Q: The target is the UBN2 domain-containing protein from Sesamum, and the binder is a 70-residue minibinder.
Target sequence: MKEIYVVLDKHVRYTATKAFFGTKMIEGSSVQEHGIKMFSLIEKLEDLEIGLDNDTYINVILQFLPPSYDLFVVNCNMNGLEKPLHKLINILVKYEATTKKSAASALIGDASTSKAKDKGVRL
Starting binder sequence: SPEIIRYRKNYQITRLIKLLHLLSSDEIREFESKLLDIKDSGDADKLPEVSSEVMSKIGTRLGKKVFENN

In silico complex, binder last:
Amino acid sequence: MKEIYVVLDKHVRYTATKAFFGTKMIEGSSVQEHGIKMFSLIEKLEDLEIGLDNDTYINVILQFLPPSYDLFVVNCNMNGLEKPLHKLINILVKYEATTKKSAASALIGDASTSKAKDKGVRL
Amino acid sequence: SPEIIRYRKNYQITRLIKLLHLLSSDEIREFESKLLDIKDSGDADKLPEVSSEVMSKIGTRLGKKVFENN
Repeated sequence: MKEIYVVLDKHVRYTATKAFFGTKMIEGSSVQEHGIKMFSLIEKLEDLEIGLDNDTYINVILQFLPPSYDLFVVNCNMNGLEKPLHKLINILVKYEATTKKSAASALIGDASTSKAKDKGVRL
Repeated sequence: SPEIIRYRKNYQITRLIKLLHLLSSDEIREFESKLLDIKDSGDADKLPEVSSEVMSKIGTRLGKKVFENN
């Protein structure tokens, strides 16, 4: 009976470490959702006494960002990694929103022109 | 854009080297040599494979280390 619990506990530890060091952010996915997942894995590692330092957590998160974050990562490297982990995720979410807002504004301009033309015909 | 790709490669190599302290002495030597060869040759095509190997071995080692210590 104790051996079954030891095996399950070892499986949980192995799964958490493999997930943290294997979870890449998919291009186009939500960085907020990715950050929540990575925080959950970090909390599991801390609870399992596999805790790493803040710089290690940041380095792994930055290593797994997709190419659309290259300018963000370059700026982080030039300015250093002096932020707490939660502030890094907040800045990433702001960066994502700014990037998507600029693209949406360009698309809305084109769509608005086309829509006005169609509206006139339907009456 | 070639400049951004060069910066991306360089920072990825630097981060991987910093993470190598989580591996064994033999593994540190192996992967540091591979990463420096990529940096020197400029052959960025090999970096994704080496990066995946390093991260996978860190995860495996940390999972087994806690397993063996307790």
All binding described here comes from a structure prediction model's calculations; no assay has measured any of it. The starting binder is the first baseline. What does the L16->P/T60->I mutant do, with one substitution in helix 1 and one in helix 3?

A: It ranks far lower than the baseline, which stays in place. In the baseline, binder L16 rests against target Q63, and binder T60 hydrogen-bonds to target K18. With both substitutions, the model no longer settles on a reliable arrangement, so there are no new contacts to read. Isoleucine cannot make threonine's side-chain hydrogen bond, and proline fits poorly inside a helix. Either could contribute, but the pair does not show which matters more.

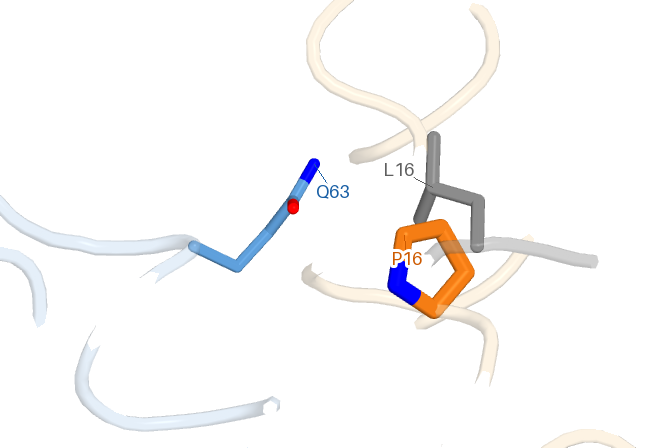
Close-up of L16->P near target Q63, with the old side chain gray, the new one orange and the target blue, the mutant being laid onto the earlier design's pose. In every panel, a dashed line is a polar contact in that particular model; the text goes by what most predictions agree on, which may be fewer bonds.

Q: Now M55->L/I58->V, two substitutions in helix 3. How does this mutant compare?

A: Predicted binding is far weaker, and the baseline is kept. Binder M55 sits against target F21, V60 and F64, while binder I58 also touches F21. Both replacements are nonpolar and close in size to the originals, yet the predicted complex loses its definition. The contacts don't explain so large a drop, and the two substitutions cannot be told apart. At most, this greasy patch seems sensitive to small changes in shape.

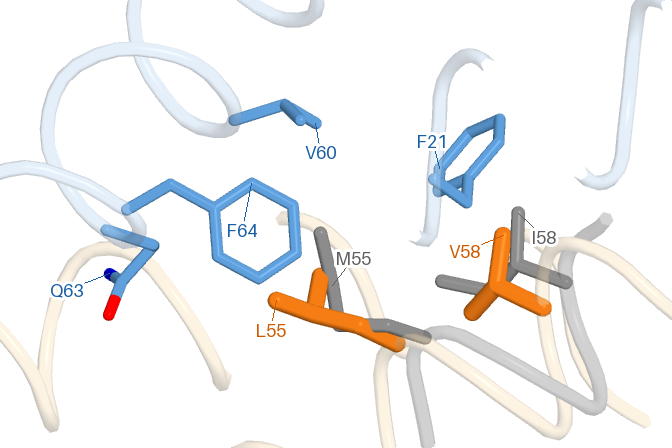
Close-up of M55->L and I58->V, with target residues F21, V60, Q63 and F64.

Q: Further along helix 3, what about V66->S?

A: Predicted affinity is essentially unchanged, so the baseline stays. Binder V66 lies against target R13 and I50, and S66 keeps contact with both. Serine is smaller and more polar than valine, which suggests that this spot does not depend on a greasy side chain.

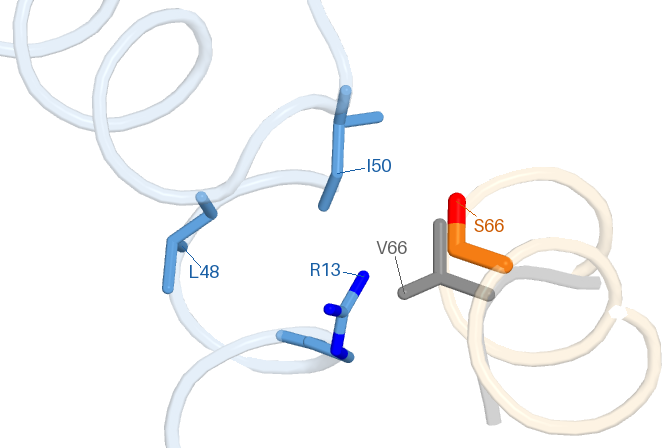
Close-up of V66->S, with target residues R13, L48 and I50.

Q: In helix 1, what does Q12->F do?

A: This mutant is expected to be a much weaker binder, and the baseline holds. Binder Q12 packs against target Q63, one polar side chain beside another. After the substitution, the model gives no dependable placement of the partners, so whatever F12 might touch is unknown. A likely reason is that a bulky, nonpolar ring is a poor match for the polar glutamine opposite.

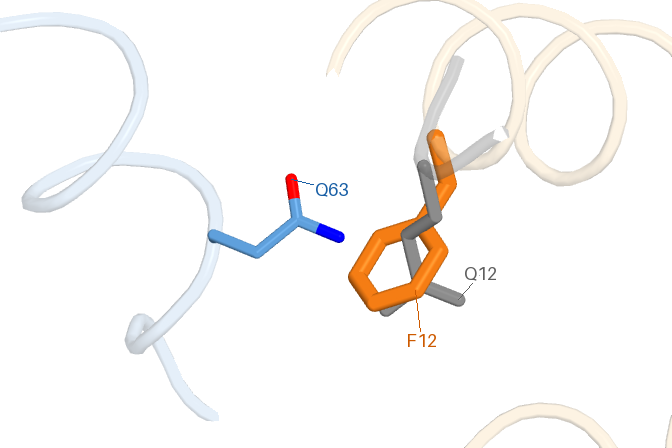
Close-up of Q12->F beside target Q63.

Q: Then L16->Y, also in helix 1?

A: It is predicted to destabilize the complex severely. The baseline remains. L16 meets target Q63, as Q12 does, but through a compact nonpolar side chain. With tyrosine there, the predicted interface is no longer trustworthy. Tyrosine is larger and carries a polar hydroxyl, so the space around L16 may be too tight for it. Because this substitution is tested alone, the loss belongs to it.

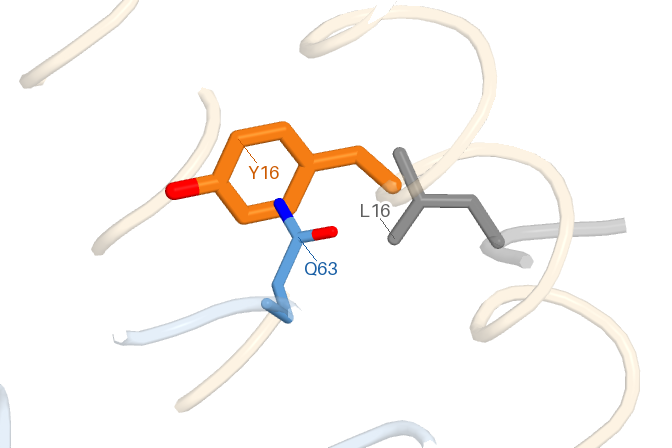
Close-up of L16->Y beside target Q63.

Q: Near the start of helix 1, what happens with R8->F?

A: The mutant ranks far lower, leaving the baseline as it was. Binder R8 forms a salt bridge with target D70 and also packs on D70 and P67. Phenylalanine has no charge, so it cannot form that salt bridge, and the model finds no reliable pose for the complex. Losing the positive charge opposite D70 is the probable cause.

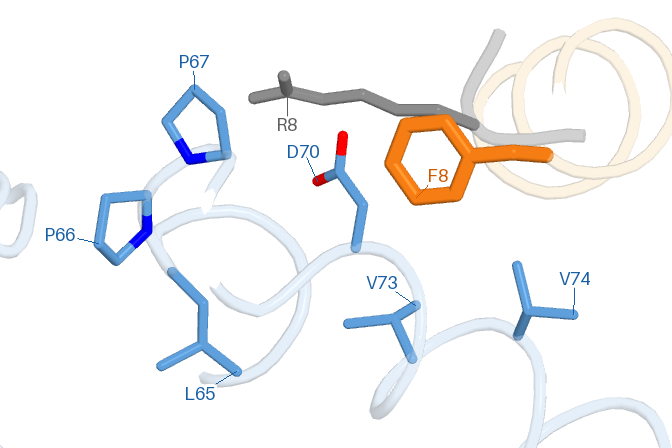
Close-up of R8->F, with target residues L65, P66, P67, D70, V73 and V74.

Q: And L22->M, at the far end of the helix 1 contact surface?

A: Predicted binding is weaker, though the complex is still clearly modelled. The baseline is retained. L22 packs on target F21; M22 keeps that contact and adds target T56. Elsewhere, however, binder I4 loses D70, binder R8 loses its packing on P67, and the backbone of binder G59 no longer hydrogen-bonds to target T17. Those losses may outweigh the local gain, but the contacts don't show why a change at position 22 should cause them.

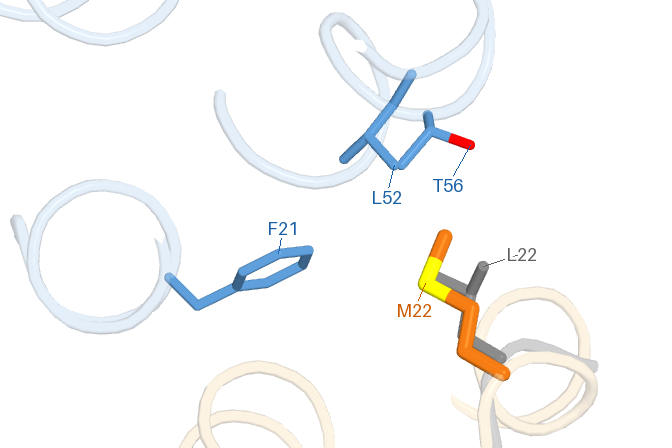
Close-up of L22->M, with target residues F21, L52 and T56.

Q: Returning to position 66, how does V66->Y fare?

A: It is expected to be a weaker binder than the baseline, which carries on. Y66 packs on target T17 and I50, and its side chain hydrogen-bonds to the backbone of I50, but the valine's contact with target R13 is gone. Farther away, I4 loses D70, R8 loses its packing on P67, and binder Q12 loses Q63. One reading is that the much larger tyrosine fits this edge less comfortably, so its new hydrogen bond does not pay for what is lost.

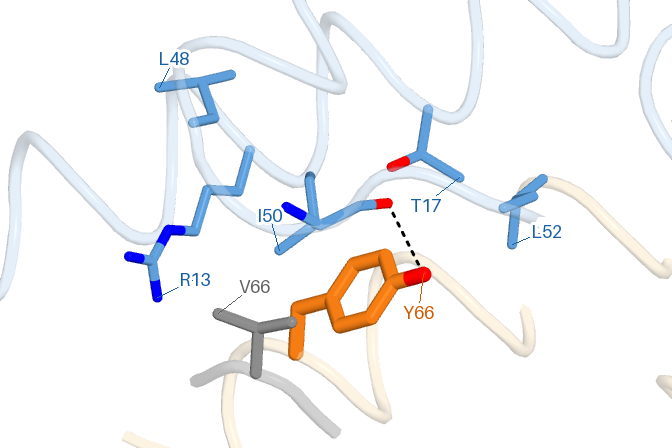
Close-up of V66->Y, with target residues R13, T17, L48, I50 and L52.

Q: What about L22->F/S52->R, pairing a helix 1 substitution with one in helix 3?

A: This mutant ranks lower, and the baseline is unchanged. F22 gives up L22's contact with target F21 and packs on target L52 and T56 instead. Binder S52 has only slight contact with target K24; R52 packs on that lysine, placing two positive charges close together. The G59 backbone hydrogen bond to T17 also disappears. Repulsion between R52 and K24 may play a part, but the contribution of F22 cannot be separated from it.

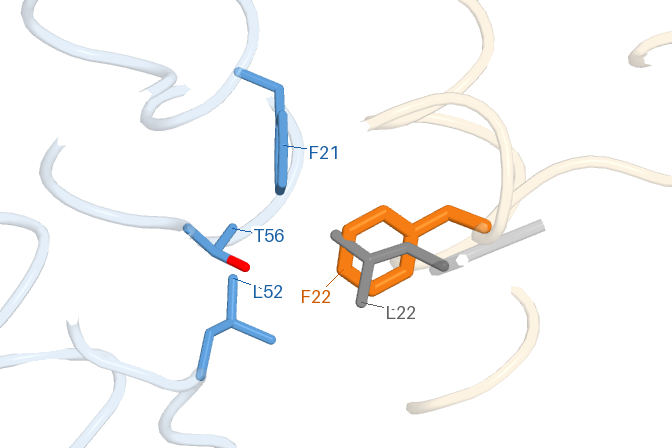
Close-up of L22->F, with target residues F21, L52 and T56.

Q: Near the end of helix 3, what does F67->E do?

A: Predicted affinity increases, and this mutant becomes the new baseline. F67 packs its ring on target K10. E67 still packs there and adds a salt bridge, while binder T60 gains packing on target Y14. The likeliest explanation is charge: a negative side chain suits a lysine better than a neutral ring does. E67 is carried into the mutants that follow.

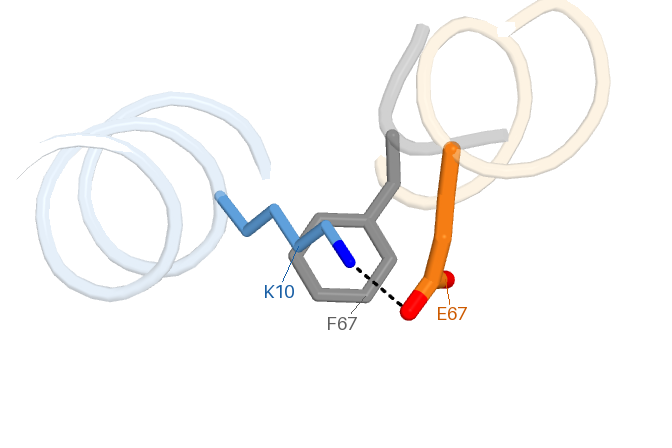
Close-up of F67->E beside target K10.

Q: On that baseline, what about G63->Y/V66->Y, both in helix 3?

A: Predicted binding is weaker, so the F67->E design remains the baseline. The backbone of G63 hydrogen-bonds to target T17; Y63 instead packs on target K10, R13 and Y14. V66 packs on R13, whereas Y66 moves to target L48 and I50. Binder L62 gains I50, but L22 loses F21, binder S56 loses a hydrogen bond to K18, and G59 loses its backbone hydrogen bond to T17. Two large rings may crowd this stretch of helix, though their effects are not separable here.

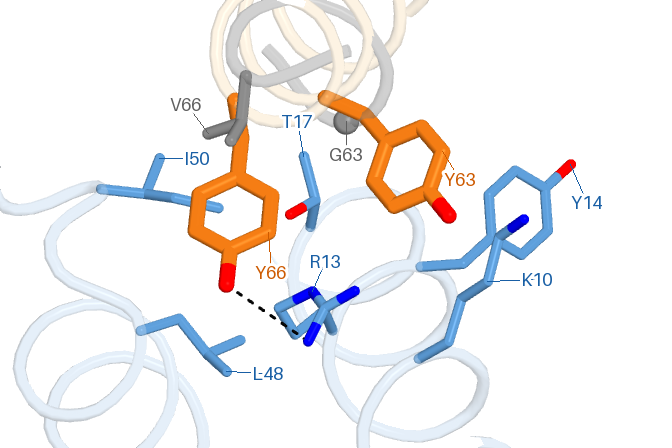
Close-up of G63->Y and V66->Y, with target residues K10, R13, Y14, T17, L48 and I50.

Q: Next, I58->F/G59->M, neighbours in helix 3?

A: The pair is predicted to destabilize the complex greatly, and the baseline stands. I58 packs on target F21, and the G59 backbone hydrogen-bonds to target T17. Neither contact can be followed into the mutant, whose predicted pose is unreliable. Both new side chains are bigger than the ones they replace, so crowding is a reasonable suspicion. Which of them does more harm remains open.

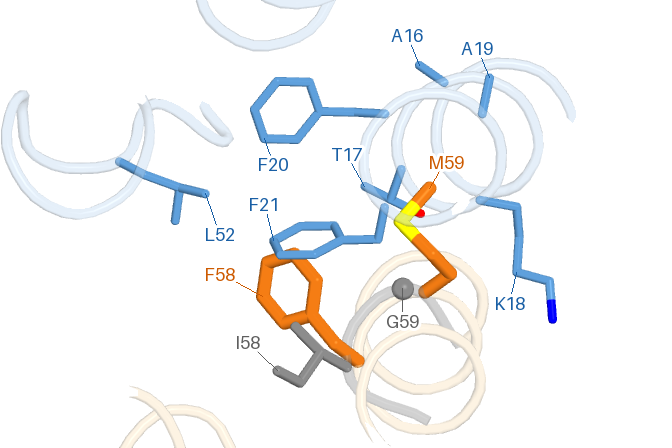
Close-up of I58->F and G59->M, laid onto the earlier design's pose, with target residues A16, T17, K18, A19, F20, F21 and L52.

Q: How does S52->H compare, at the start of helix 3's contact surface?

A: The ranking barely moves, and the baseline is kept. S52 hydrogen-bonds to target K24 in this baseline, while H52 has no lasting contact with the target. Since losing that bond costs almost nothing in the prediction, it probably contributes little to binding.

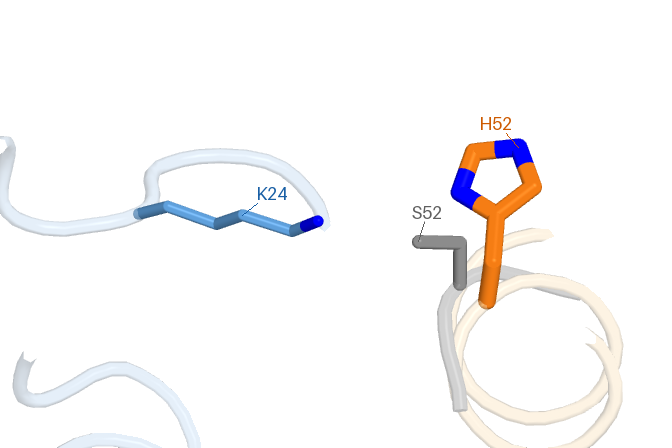
Close-up of S52->H, with target residue K24.

Q: What of S51->V/M55->F, again in helix 3?

A: It ranks far lower; the baseline does not change. S51 has only marginal contact with target Q63, while M55 reaches target F21, V60 and F64. The mutant has no well-defined predicted interface. Phenylalanine is nonpolar like methionine, but it is rigid and differently shaped, so it may not fit the same pocket. S51->V could also contribute, so the blame stays shared.

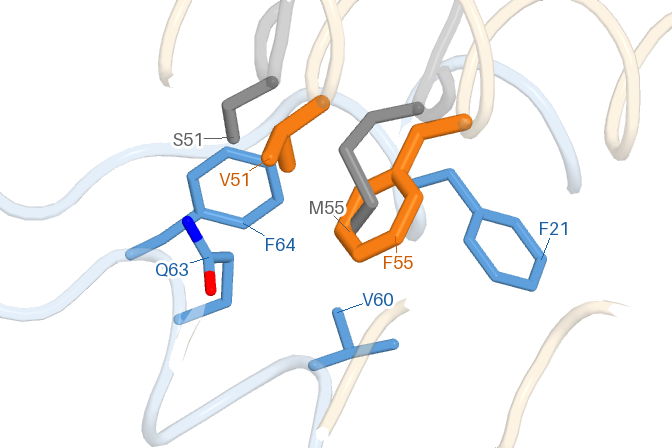
Close-up of S51->V and M55->F, with target residues F21, V60, Q63 and F64.

Q: And L19->F/G59->L, one substitution in each contacting helix?

A: This is expected to be a far weaker binder, and the baseline stays. L19 packs on target N59 and V60, and G59 offers its backbone hydrogen bond to T17. Neither interaction can be traced in the mutant, because its pose is too uncertain. Both substitutions add bulk where the baseline has a smaller side chain, or none at all, which may be the trouble. The pair leaves their separate effects unknown.

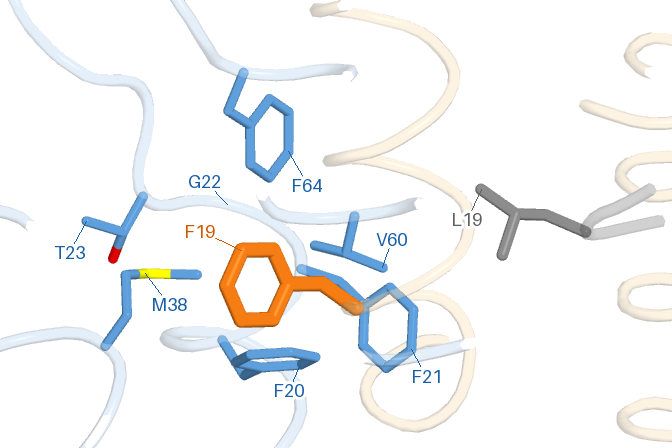
Close-up of L19->F, laid onto the earlier design's pose, with target residues F20, F21, G22, T23, M38, V60 and F64.

Q: In helix 1, what does Y11->I/L16->Q do?

A: Predicted affinity decreases sharply, and the baseline is retained. Y11 packs on target V74 and N77, and L16 on target Q63. No reliable contacts replace them. Isoleucine lacks tyrosine's broad aromatic surface, and glutamine swaps a greasy side chain for a polar one. Either change could hurt, and the result does not divide the loss between them.

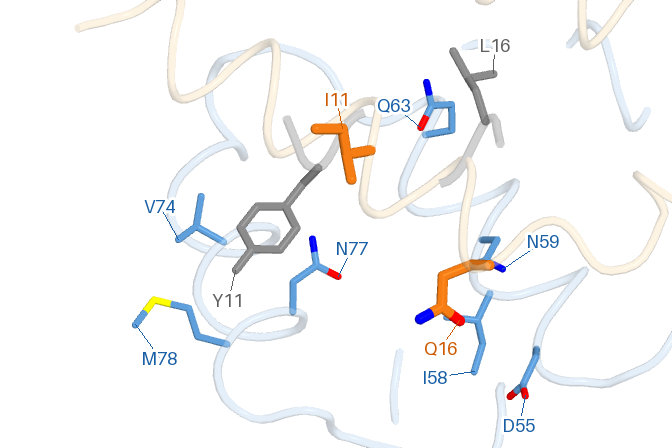
Close-up of Y11->I and L16->Q, laid onto the earlier design's pose, with target residues D55, I58, N59, Q63, V74, N77 and M78.

Q: Then Y7->L/M55->K, spanning helices 1 and 3?

A: The mutant ranks far lower than the baseline, which remains. Y7 packs on target V74, and M55 on target F21, V60 and F64. After the substitutions, the model cannot place the interface with assurance. Putting a positive charge against that nonpolar patch is a plausible cause, although the loss of Y7's ring may matter too.

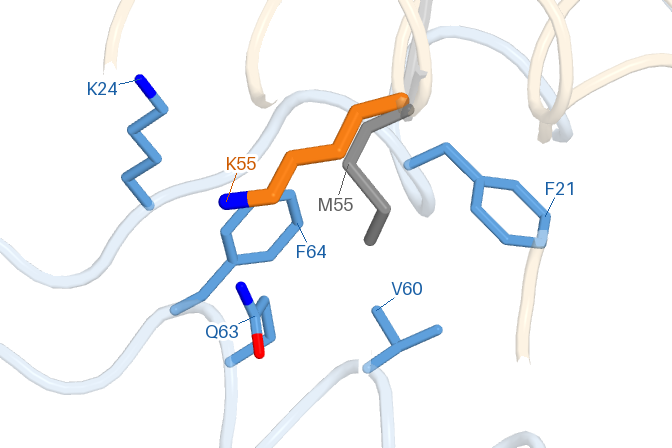
Close-up of M55->K, laid onto the earlier design's pose, with target residues F21, K24, V60, Q63 and F64.

Q: What about R15->D/H21->R, both in helix 1?

A: Predicted binding is far stronger, and this mutant becomes the baseline. R15 packs on target N59, L62 and Q63; D15 keeps only N59, to which its backbone also hydrogen-bonds. H21 has little contact with target T56, whereas R21 hydrogen-bonds to T56 and forms a salt bridge with target D53. Binder R8 gains packing on V73 and side-chain hydrogen bonds to the backbones of L62 and L65. Against this, Q12 loses its packing on Q63, and L22 loses F21. The new pairing of opposite charges at D53 probably helps, but the two substitutions are not tested separately.

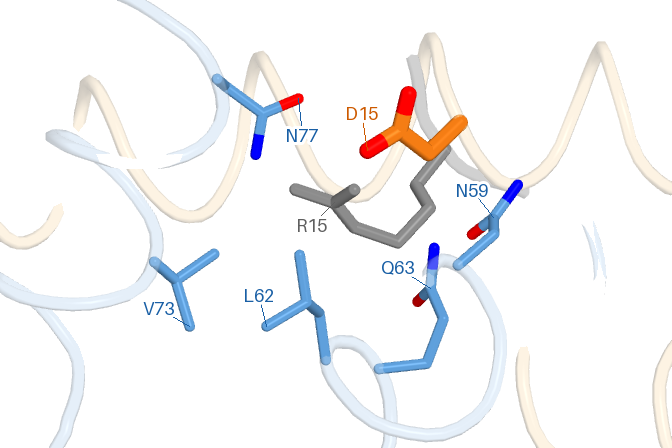
Close-up of R15->D, with target residues N59, L62, Q63, V73 and N77.

Q: Which design is the overall best, and what does it carry?

A: It is this last mutant, which combines F67->E, R15->D and H21->R and is predicted to bind far more strongly than the starting design.
Final binder sequence: SPEIIRYRKNYQITDLIKLLRLLSSDEIREFESKLLDIKDSGDADKLPEVSSEVMSKIGTRLGKKVEENN

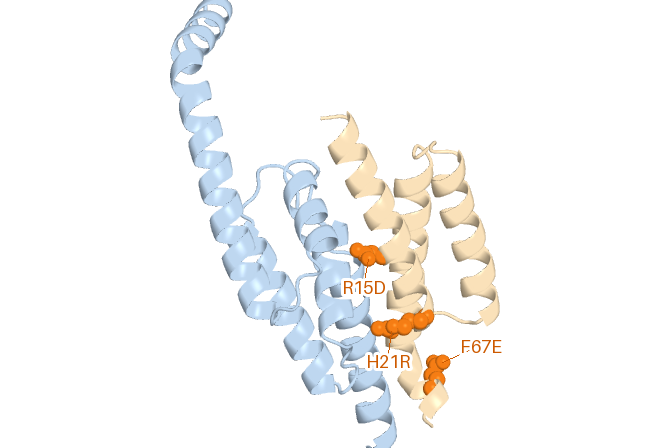
The whole final complex, with the target pale blue, the binder pale orange and the side chains that differ from the start shown as orange spheres.

Q: What does this target want from a binder?

A: The predictions favor two helices that combine a nonpolar core with well-placed charges. In helix 3, M55, I58 and L62 cover the greasy surface around target F21. Every mutant that changes M55 ranks far lower, even with nonpolar replacements, but always alongside a second substitution. In helix 1, L19 packs on N59 and V60, while Y7 and Y11 lie along V74, with Y11 also reaching N77 and M78. The evidence for keeping these three comes only from paired substitutions.

Charge should answer charge. An arginine at position 8 faces D70, and replacing it with phenylalanine alone is heavily penalized. A glutamate at 67 suits K10, and this substitution is favored on its own. An arginine at 21 faces D53, though its benefit is tied to R15->D. A positive side chain at 52, near K24, looks unwise, but that case is also paired.

Position 16 favors leucine: tyrosine alone is strongly disfavored, and the mutants with proline or glutamine also fare badly. Position 12 favors a polar glutamine over phenylalanine. Keep glycine at 59 and 63, where the backbone hydrogen-bonds to T17; larger side chains there appear only in losing pairs. At 66, valine and serine are about equal, while tyrosine is disfavored. Position 52 tolerates histidine as well as serine. Leucine at 22 is preferred to methionine, though the contacts do not make the reason clear.